# A minibinder against restriction endonuclease subunit S

The target is restriction endonuclease subunit S from Pseudomonadota: MEFKQYQSYKPSGVEWLGDVPEHWNLKRFGYLFDENKKKNIGLKETNVLSLSYGNIKEKNIDENKGLLPESFETYQIIEPNNIVFRFTDLQNDKRSLRSAISKYHGIITSAYIAVKTKQNADFYNYLFRAYDLQKVFYSMGEGMRQSLKMDELNKMPVVLPNKDEQKRIVSFLDTETARIDNLIAKQEKLIELLEEQGFVAQTYS

Starting binder: NNFDELEEAYRDFKEEAEEYISSLYSPFGSDDPSGDEIIELPFEAIEYLKQAKEILILAGIFFYPPDESR

Computed backbone of the complex, before any changes:
Amino acid sequence: MEFKQYQSYKPSGVEWLGDVPEHWNLKRFGYLFDENKKKNIGLKETNVLSLSYGNIKEKNIDENKGLLPESFETYQIIEPNNIVFRFTDLQNDKRSLRSAISKYHGIITSAYIAVKTKQNADFYNYLFRAYDLQKVFYSMGEGMRQSLKMDELNKMPVVLPNKDEQKRIVSFLDTETARIDNLIAKQEKLIELLEEQGFVAQTYS
Amino acid sequence: NNFDELEEAYRDFKEEAEEYISSLYSPFGSDDPSGDEIIELPFEAIEYLKQAKEILILAGIFFYPPDESR
């Protein structure tokens, strides 16, 4: 597999974006995204979600599934393709991945920021993962209370490829990240087999 | 037995991972890392694959993606 460059590039004027393809527009986050802030009043939604290490997952509350504490009324309702940002504890934890797309309908703590878009949410999930990997959210959160709010997020520069480009990038990255994830799973299985035979895997370079 | 299963799994990982990781680094002009380094230590192999995934995401956004999957 070999990547190629686009025909031409331009300076974005944004440190973490560097040079971007000439035909891409730069926009502020708030132009493309709206905050999704619906409270779970009356406990209408029971599917509790969590964000951990860049993934939104369903929490298993199987023994009390039809009986949620009233505190979950303060949770926000999340729809599929909402993107969630965890901007808490930015000074003390500089390794966590701070964004994730939801593929579920459910509820999540109102401490997180949830947004929706008419653009390809999967593309922007990858873009915000690239931001996370470059520590963009940590650099934006320097100074005050060690969290980011919607006003600051709305000013964040993003790129706007056309819809066909968004779809093509998503299709490529979905395929190739799944391949890498499968290789990781094979190594995790190898570690499991080594542990079953009493071998100790080494962790040095 | 489990030893034969381990040997096969290790060989399959080595062949697939070396080729794939080498192809991911080509846009950045890198001759490193060596694929041999990846497969000697399973925990280190996972860490290199996570780094390769990071490079893949960056490259797939800002470079023109290839038509072939591998």

All structures and effects here come from computational prediction, and no binding was measured.

## The binder's first helix

The first step changes leucine 24 to valine, with no predicted effect on binding. The leucine has no steady partner, while the valine rests against the target's Leu190. This small hydrophobic contact apparently adds little, and the starting design stays.

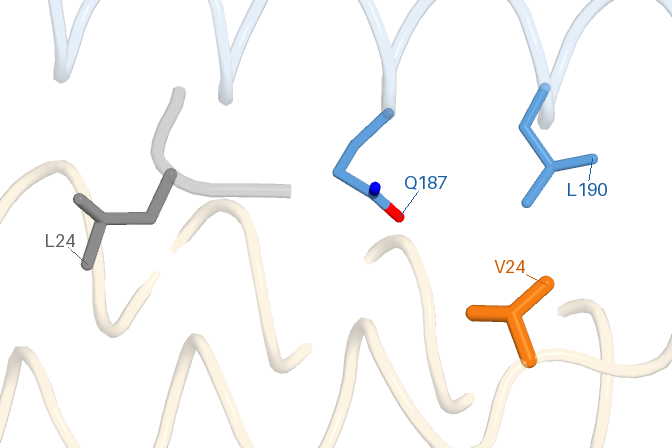
Leucine 24 to valine near target Gln187 and Leu190, with the old binder overlaid on the new pose, the old side chain gray, the new one orange and target residues blue. Each close-up shows one of several predicted models, with close polar atoms joined by dashes; the discussion ignores those that don't recur across predictions.

Changing phenylalanine 13 to leucine also leaves predicted binding about the same. The leucine reaches the target's Lys186 and Leu190, which the ring did not, but binder Phe43 loses target Ala201. The substitution is not kept.

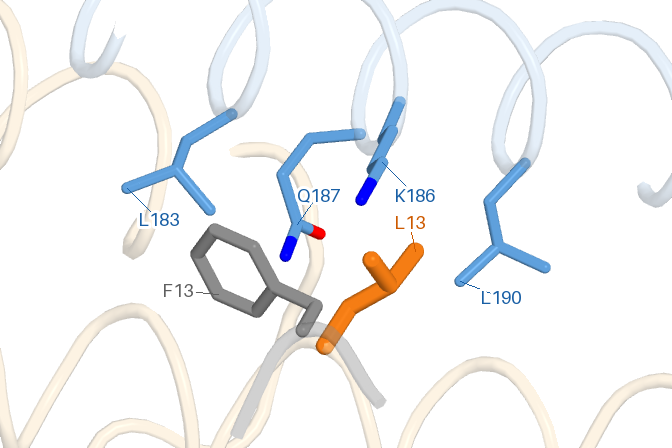
Phenylalanine 13 to leucine beside target Leu183, Lys186, Gln187 and Leu190.

## The second helix and the C-terminal loop

Glutamate 44 to asparagine, leucine 56 to valine, proline 65 to methionine and serine 69 to tryptophan are together predicted to be harmless but no help. The pose shifts, and binder position 56 trades the target's Phe172, Leu173, Glu176 and Thr177 for Ile180. In the binder's loop, Met65 forms a backbone hydrogen bond with target Lys4, and Trp69 meets target Tyr6. Gains may offset losses, and the starting design remains.

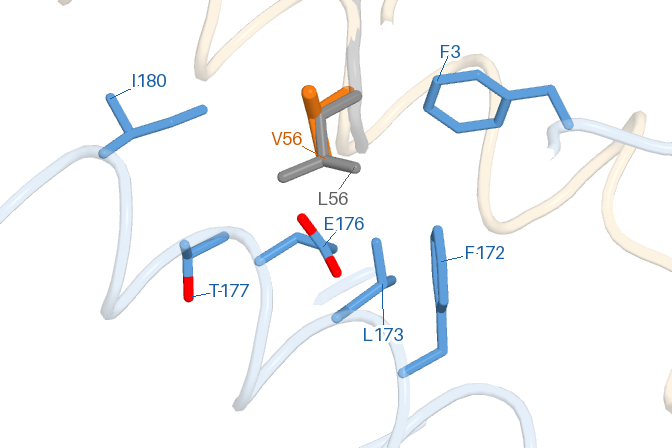
Leucine 56 to valine among target Phe172, Leu173, Glu176, Thr177 and Ile180.

The next step combines phenylalanine 3 to serine, phenylalanine 13 to histidine, glutamate 54 to tyrosine and proline 65 to tryptophan, and predicted binding is essentially unchanged. Binder Trp65 covers the target's first three residues and Phe172, but neighboring Pro66 gives up target Met1 and Phe172, so contact seems mostly redistributed. Binder Tyr54 simply inherits target Leu133. None is carried forward.

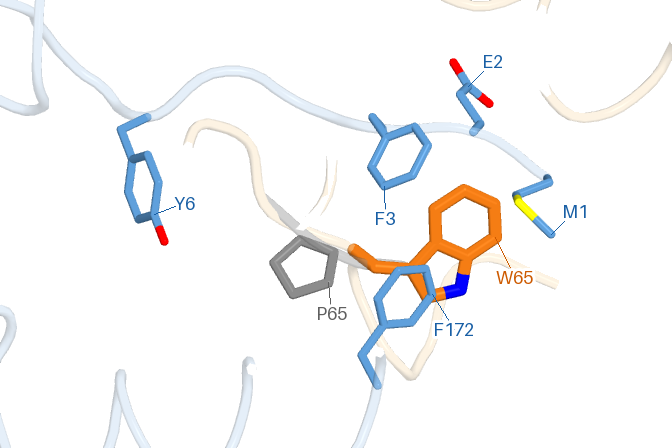
Proline 65 to tryptophan near target Met1, Glu2, Phe3 and Phe172.

Lysine 14 to arginine, phenylalanine 62 to methionine, tyrosine 64 to glutamine and proline 65 to glycine bring a large predicted gain. Binder Gln64 keeps the backbone pairing with target Lys4 and adds hydrogen bonds, from its side chain to the target's Glu2 backbone and from its own backbone to Tyr6 and Arg168. Binder Gly65, which unlike proline has a backbone NH, also bonds to Lys4. Binder Met62 stays on target Trp24 and exchanges Leu17 for Val20, while binder Arg14 only grazes the target.

A better-fitting loop may explain the gain, although Met65 made a similar bond without an overall benefit, and no single substitution can be credited. All four enter the best design so far.

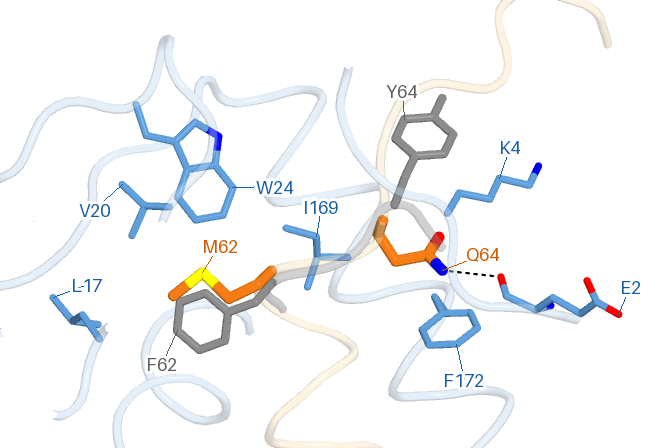
Tyrosine 64 to glutamine and phenylalanine 62 to methionine, with target Glu2, Lys4, Val20, Trp24 and Phe172.

## Along both helices

With glutamate 7 to lysine, isoleucine 38 to leucine, alanine 52 to arginine and leucine 58 to arginine, predicted binding is weaker. Binder Arg58 keeps target Ala130 and Gln134 but puts a charge where leucine lay. Binder Leu38 settles onto target Leu194, whereas Lys7 leaves target Phe3, and the binder's Asn1 loses its hydrogen bonds to target Gln5 and Asp19. The added positive charge may be unwelcome, and the set is dropped.

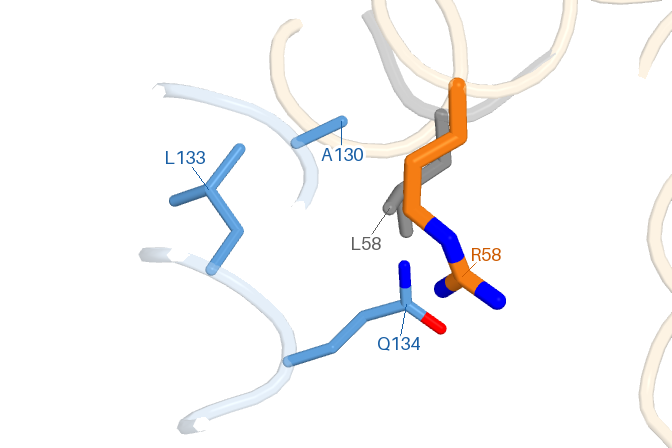
Leucine 58 to arginine against target Ala130, Leu133 and Gln134.

Isoleucine 38 to asparagine, lysine 53 to asparagine, leucine 56 to alanine and proline 66 to tyrosine are expected to hurt badly. The binder can no longer be placed reliably, so only the old contacts offer clues. Asparagine cannot replace binder Lys53's salt bridge to target Asp181, and alanine is too short to span Leu56's patch around target Phe172 and Leu173. Either could contribute, and none of the four is kept.

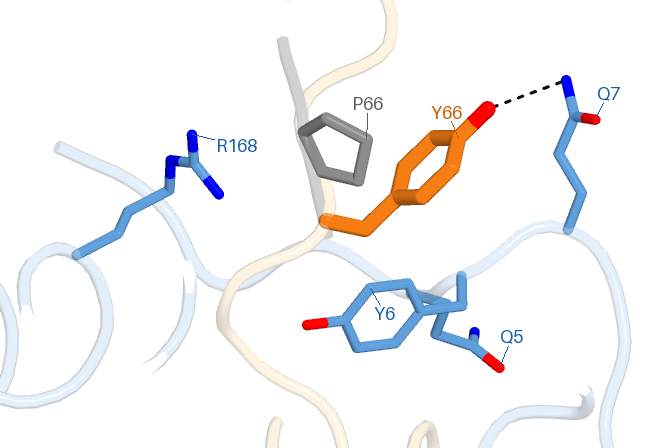
Proline 66 to tyrosine near target Gln5, Tyr6, Gln7 and Arg168.

On its own, tyrosine 10 to tryptophan produces a large predicted loss and is rejected. The larger ring still lies on target Phe3 and also reaches Glu176, but binder Glu7 leaves that phenylalanine and Asn1 again loses its hydrogen bonds. The extra bulk may push the binder's first helix out of place.

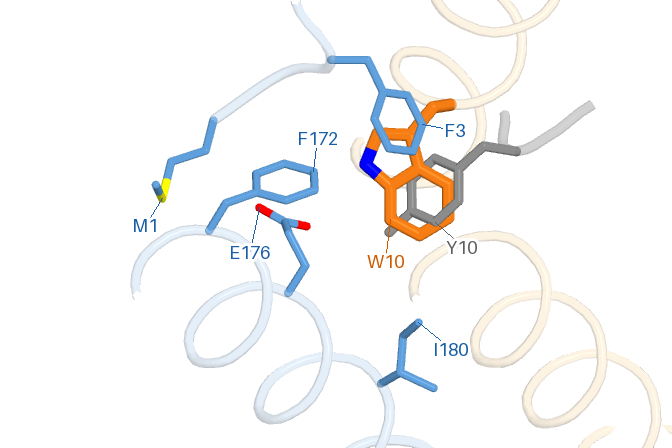
Tyrosine 10 to tryptophan near target Phe3, Glu176 and Ile180, with the old binder overlaid on the new pose.

Proline 42 to glutamate, leucine 49 to phenylalanine, alanine 52 to tryptophan and isoleucine 61 to leucine are predicted to be very harmful. Binder Glu42 brings a charge against target Leu190 and Ile191, while Phe49 trades target Ile180 for Gln187, leaving Ile180 to Trp52. Binder Leu61 loses target Trp24 and gains Leu173. The larger residues may crowd an already fitted face, and the set is discarded.

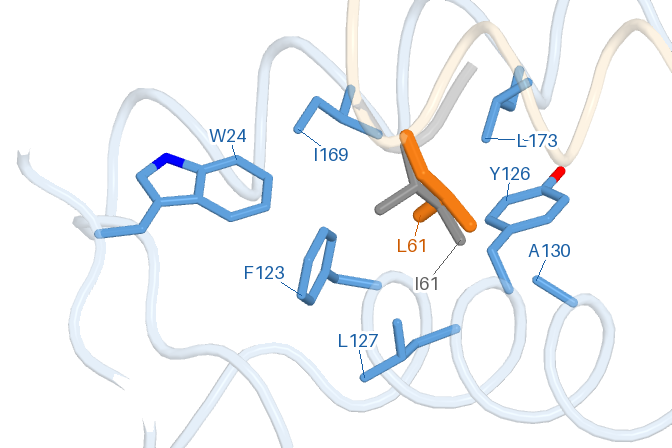
Isoleucine 61 to leucine among target Trp24, Phe123, Tyr126, Leu127 and Leu173.

## Either end of the second helix

Predicted binding is much weaker after phenylalanine 63 to histidine, so phenylalanine stays. Histidine preserves the backbone bond to target Lys4 and the contacts with Gln5 and Tyr9, although binder Asn1 loses its hydrogen bonds. The site may prefer a nonpolar ring, but the contacts do not explain so large a loss.

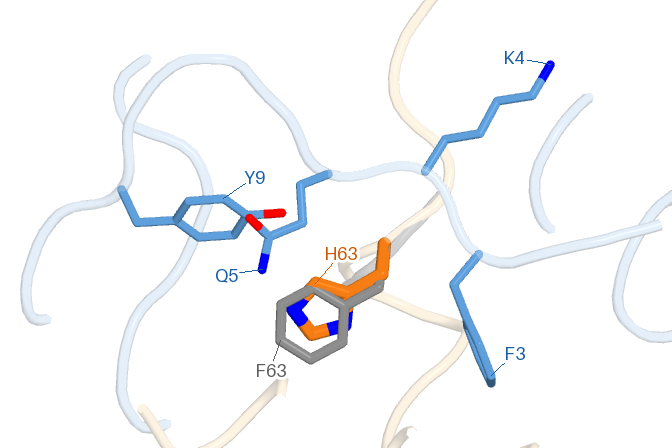
Phenylalanine 63 to histidine beside target Lys4, Gln5 and Tyr9.

Proline 42 to alanine is expected to help. The alanine touches only target Ile191, giving up Gln187 and Leu190, but binder Asp36 now meets target Phe199 and Gln202 and hydrogen-bonds to the Val200 backbone. Alanine is small and favors helix, which may let this end of the binder settle against the target's C-terminal tail. It joins the best design so far.

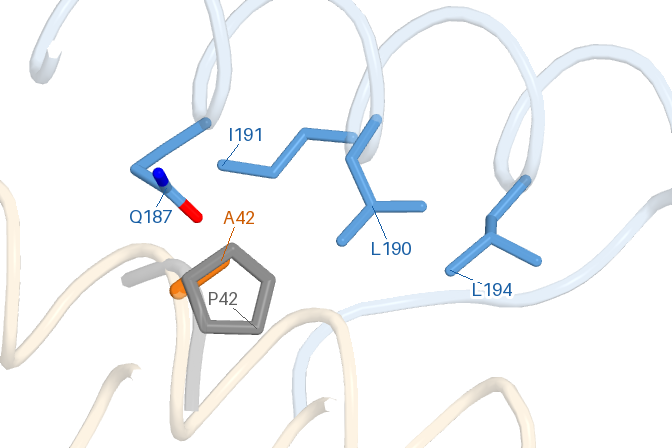
Proline 42 to alanine facing target Gln187, Leu190, Ile191 and Leu194.

## The second helix and its flanking contacts

A large predicted loss follows arginine 14 to serine, isoleucine 46 to glutamine, phenylalanine 63 to tyrosine and aspartate 67 to serine. Binder Gln46 gains a hydrogen bond to the target's Ile184 backbone but loses Glu188, and puts a polar group where isoleucine fitted. Binder Tyr63 retains the old contacts, though it too is more polar. Reduced hydrophobic character is a plausible cause, and nothing is kept.

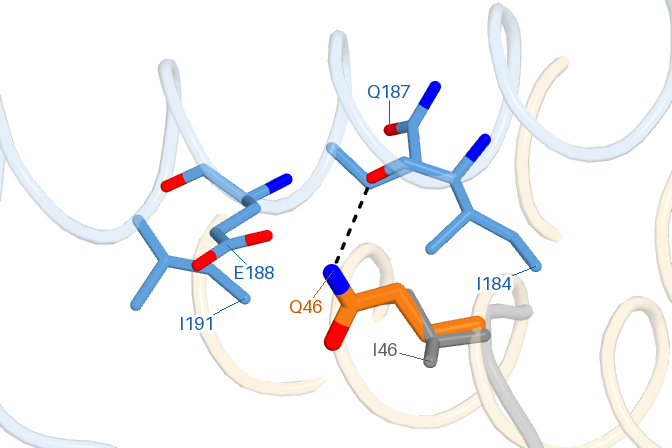
Isoleucine 46 to glutamine against target Ile184, Gln187 and Glu188.

Asparagine 1 to leucine, aspartate 36 to leucine, isoleucine 39 to tyrosine and glutamine 64 to lysine make predicted binding weaker. The binder's two new leucines forfeit hydrogen bonds to target Gln5, Asp19 and Val200, and Lys64 loses those to target Glu2 and Lys4. Binder Tyr39 lets go of target Leu194, Val200 and Ala201. Both ends of the interface appear to loosen, and the set is dropped.

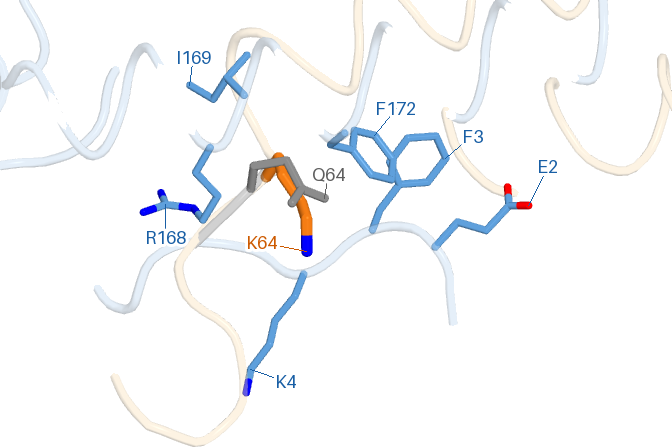
Glutamine 64 to lysine near target Glu2, Lys4, Arg168 and Phe172.

Arginine 14 to histidine, isoleucine 46 to aspartate, lysine 50 to tyrosine and glutamate 54 to lysine are expected to hurt greatly. Binder Asp46 abandons the packing on target Ile184 and sits close to the like-charged Glu188, a likely source of repulsion. Binder Tyr50 hydrogen-bonds to that glutamate and touches target Arg95 and Ile184, apparently without compensating. The best design so far stands.

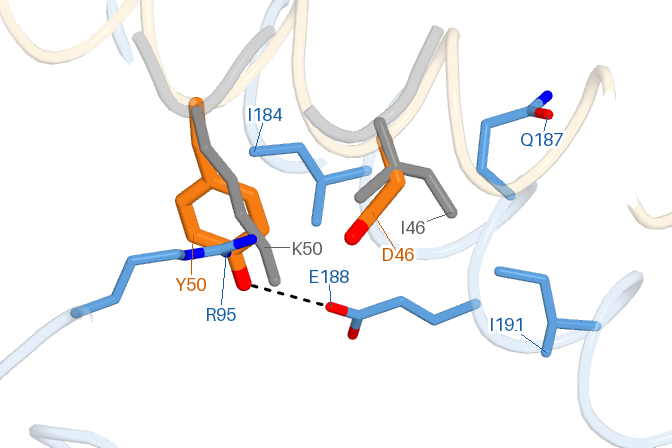
Isoleucine 46 to aspartate and lysine 50 to tyrosine, with target Arg95, Ile184 and Glu188.

Alanine 42 to glutamine, leucine 58 to valine, glycine 60 to tyrosine and phenylalanine 63 to aspartate give a large predicted loss and are not kept. Binder Gln42 hydrogen-bonds to target Gln187, Val58 leaves target Ala130, and Tyr60 presses against target Ile169, Phe172 and Leu173, where there may be little room. Binder Asp63 replaces its packing on target Tyr9 with a hydrogen bond and loses the backbone pairing with Lys4. The new contacts seem not to repay the disturbed fit.

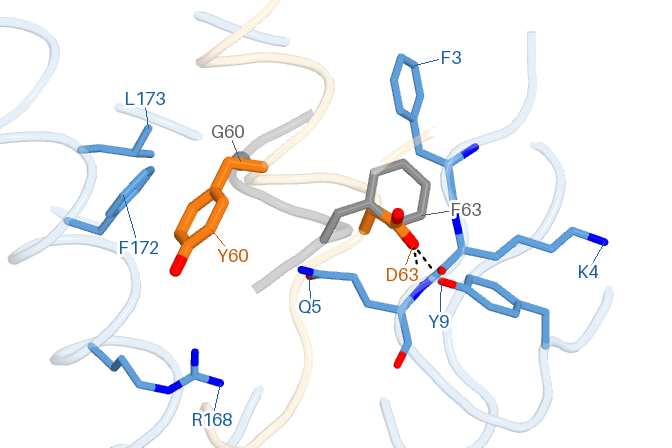
Phenylalanine 63 to aspartate and glycine 60 to tyrosine, with target Lys4, Tyr9, Phe172 and Leu173.

## What the target asks of a binder

The best design overall carries Arg14, Ala42, Met62, Gln64 and Gly65, and its predicted binding is much stronger than at the start: NNFDELEEAYRDFREEAEEYISSLYSPFGSDDPSGDEIIELAFEAIEYLKQAKEILILAGIMFQGPDESR

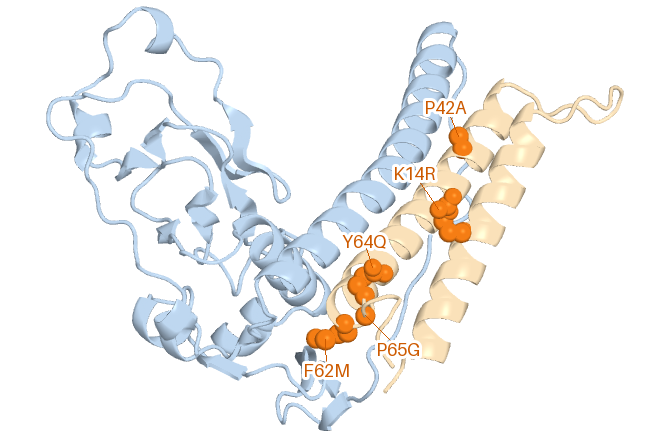
The final complex, with the target pale blue, the binder pale orange and side chains that differ from the start as orange spheres.

The predictions favor an aliphatic face on the binder's second helix. Ile39, Ile46 and Leu49 follow the target from its tail back to Ile180, Leu56 lies on target Phe172 and Leu173, and Ile61 meets the aromatic cluster around target Trp24. Binder Lys53 supplies a positive charge for target Asp181, and small Ala42 is preferred to proline.

At the helix's far end, the favored binder combination is Met62, Phe63, Gln64 and Gly65, with the loop hydrogen-bonded along the target's N-terminal segment. Polar Asn1 and Asp36 add hydrogen bonds at the binder's edges.

The clearest substitutions to avoid are tryptophan at binder position 10 and histidine at 63. Less certainly, since they came in groups, the predictions disfavor polar or acidic residues at 46 and 63, and extra bulk at 42, 49, 52 and 60.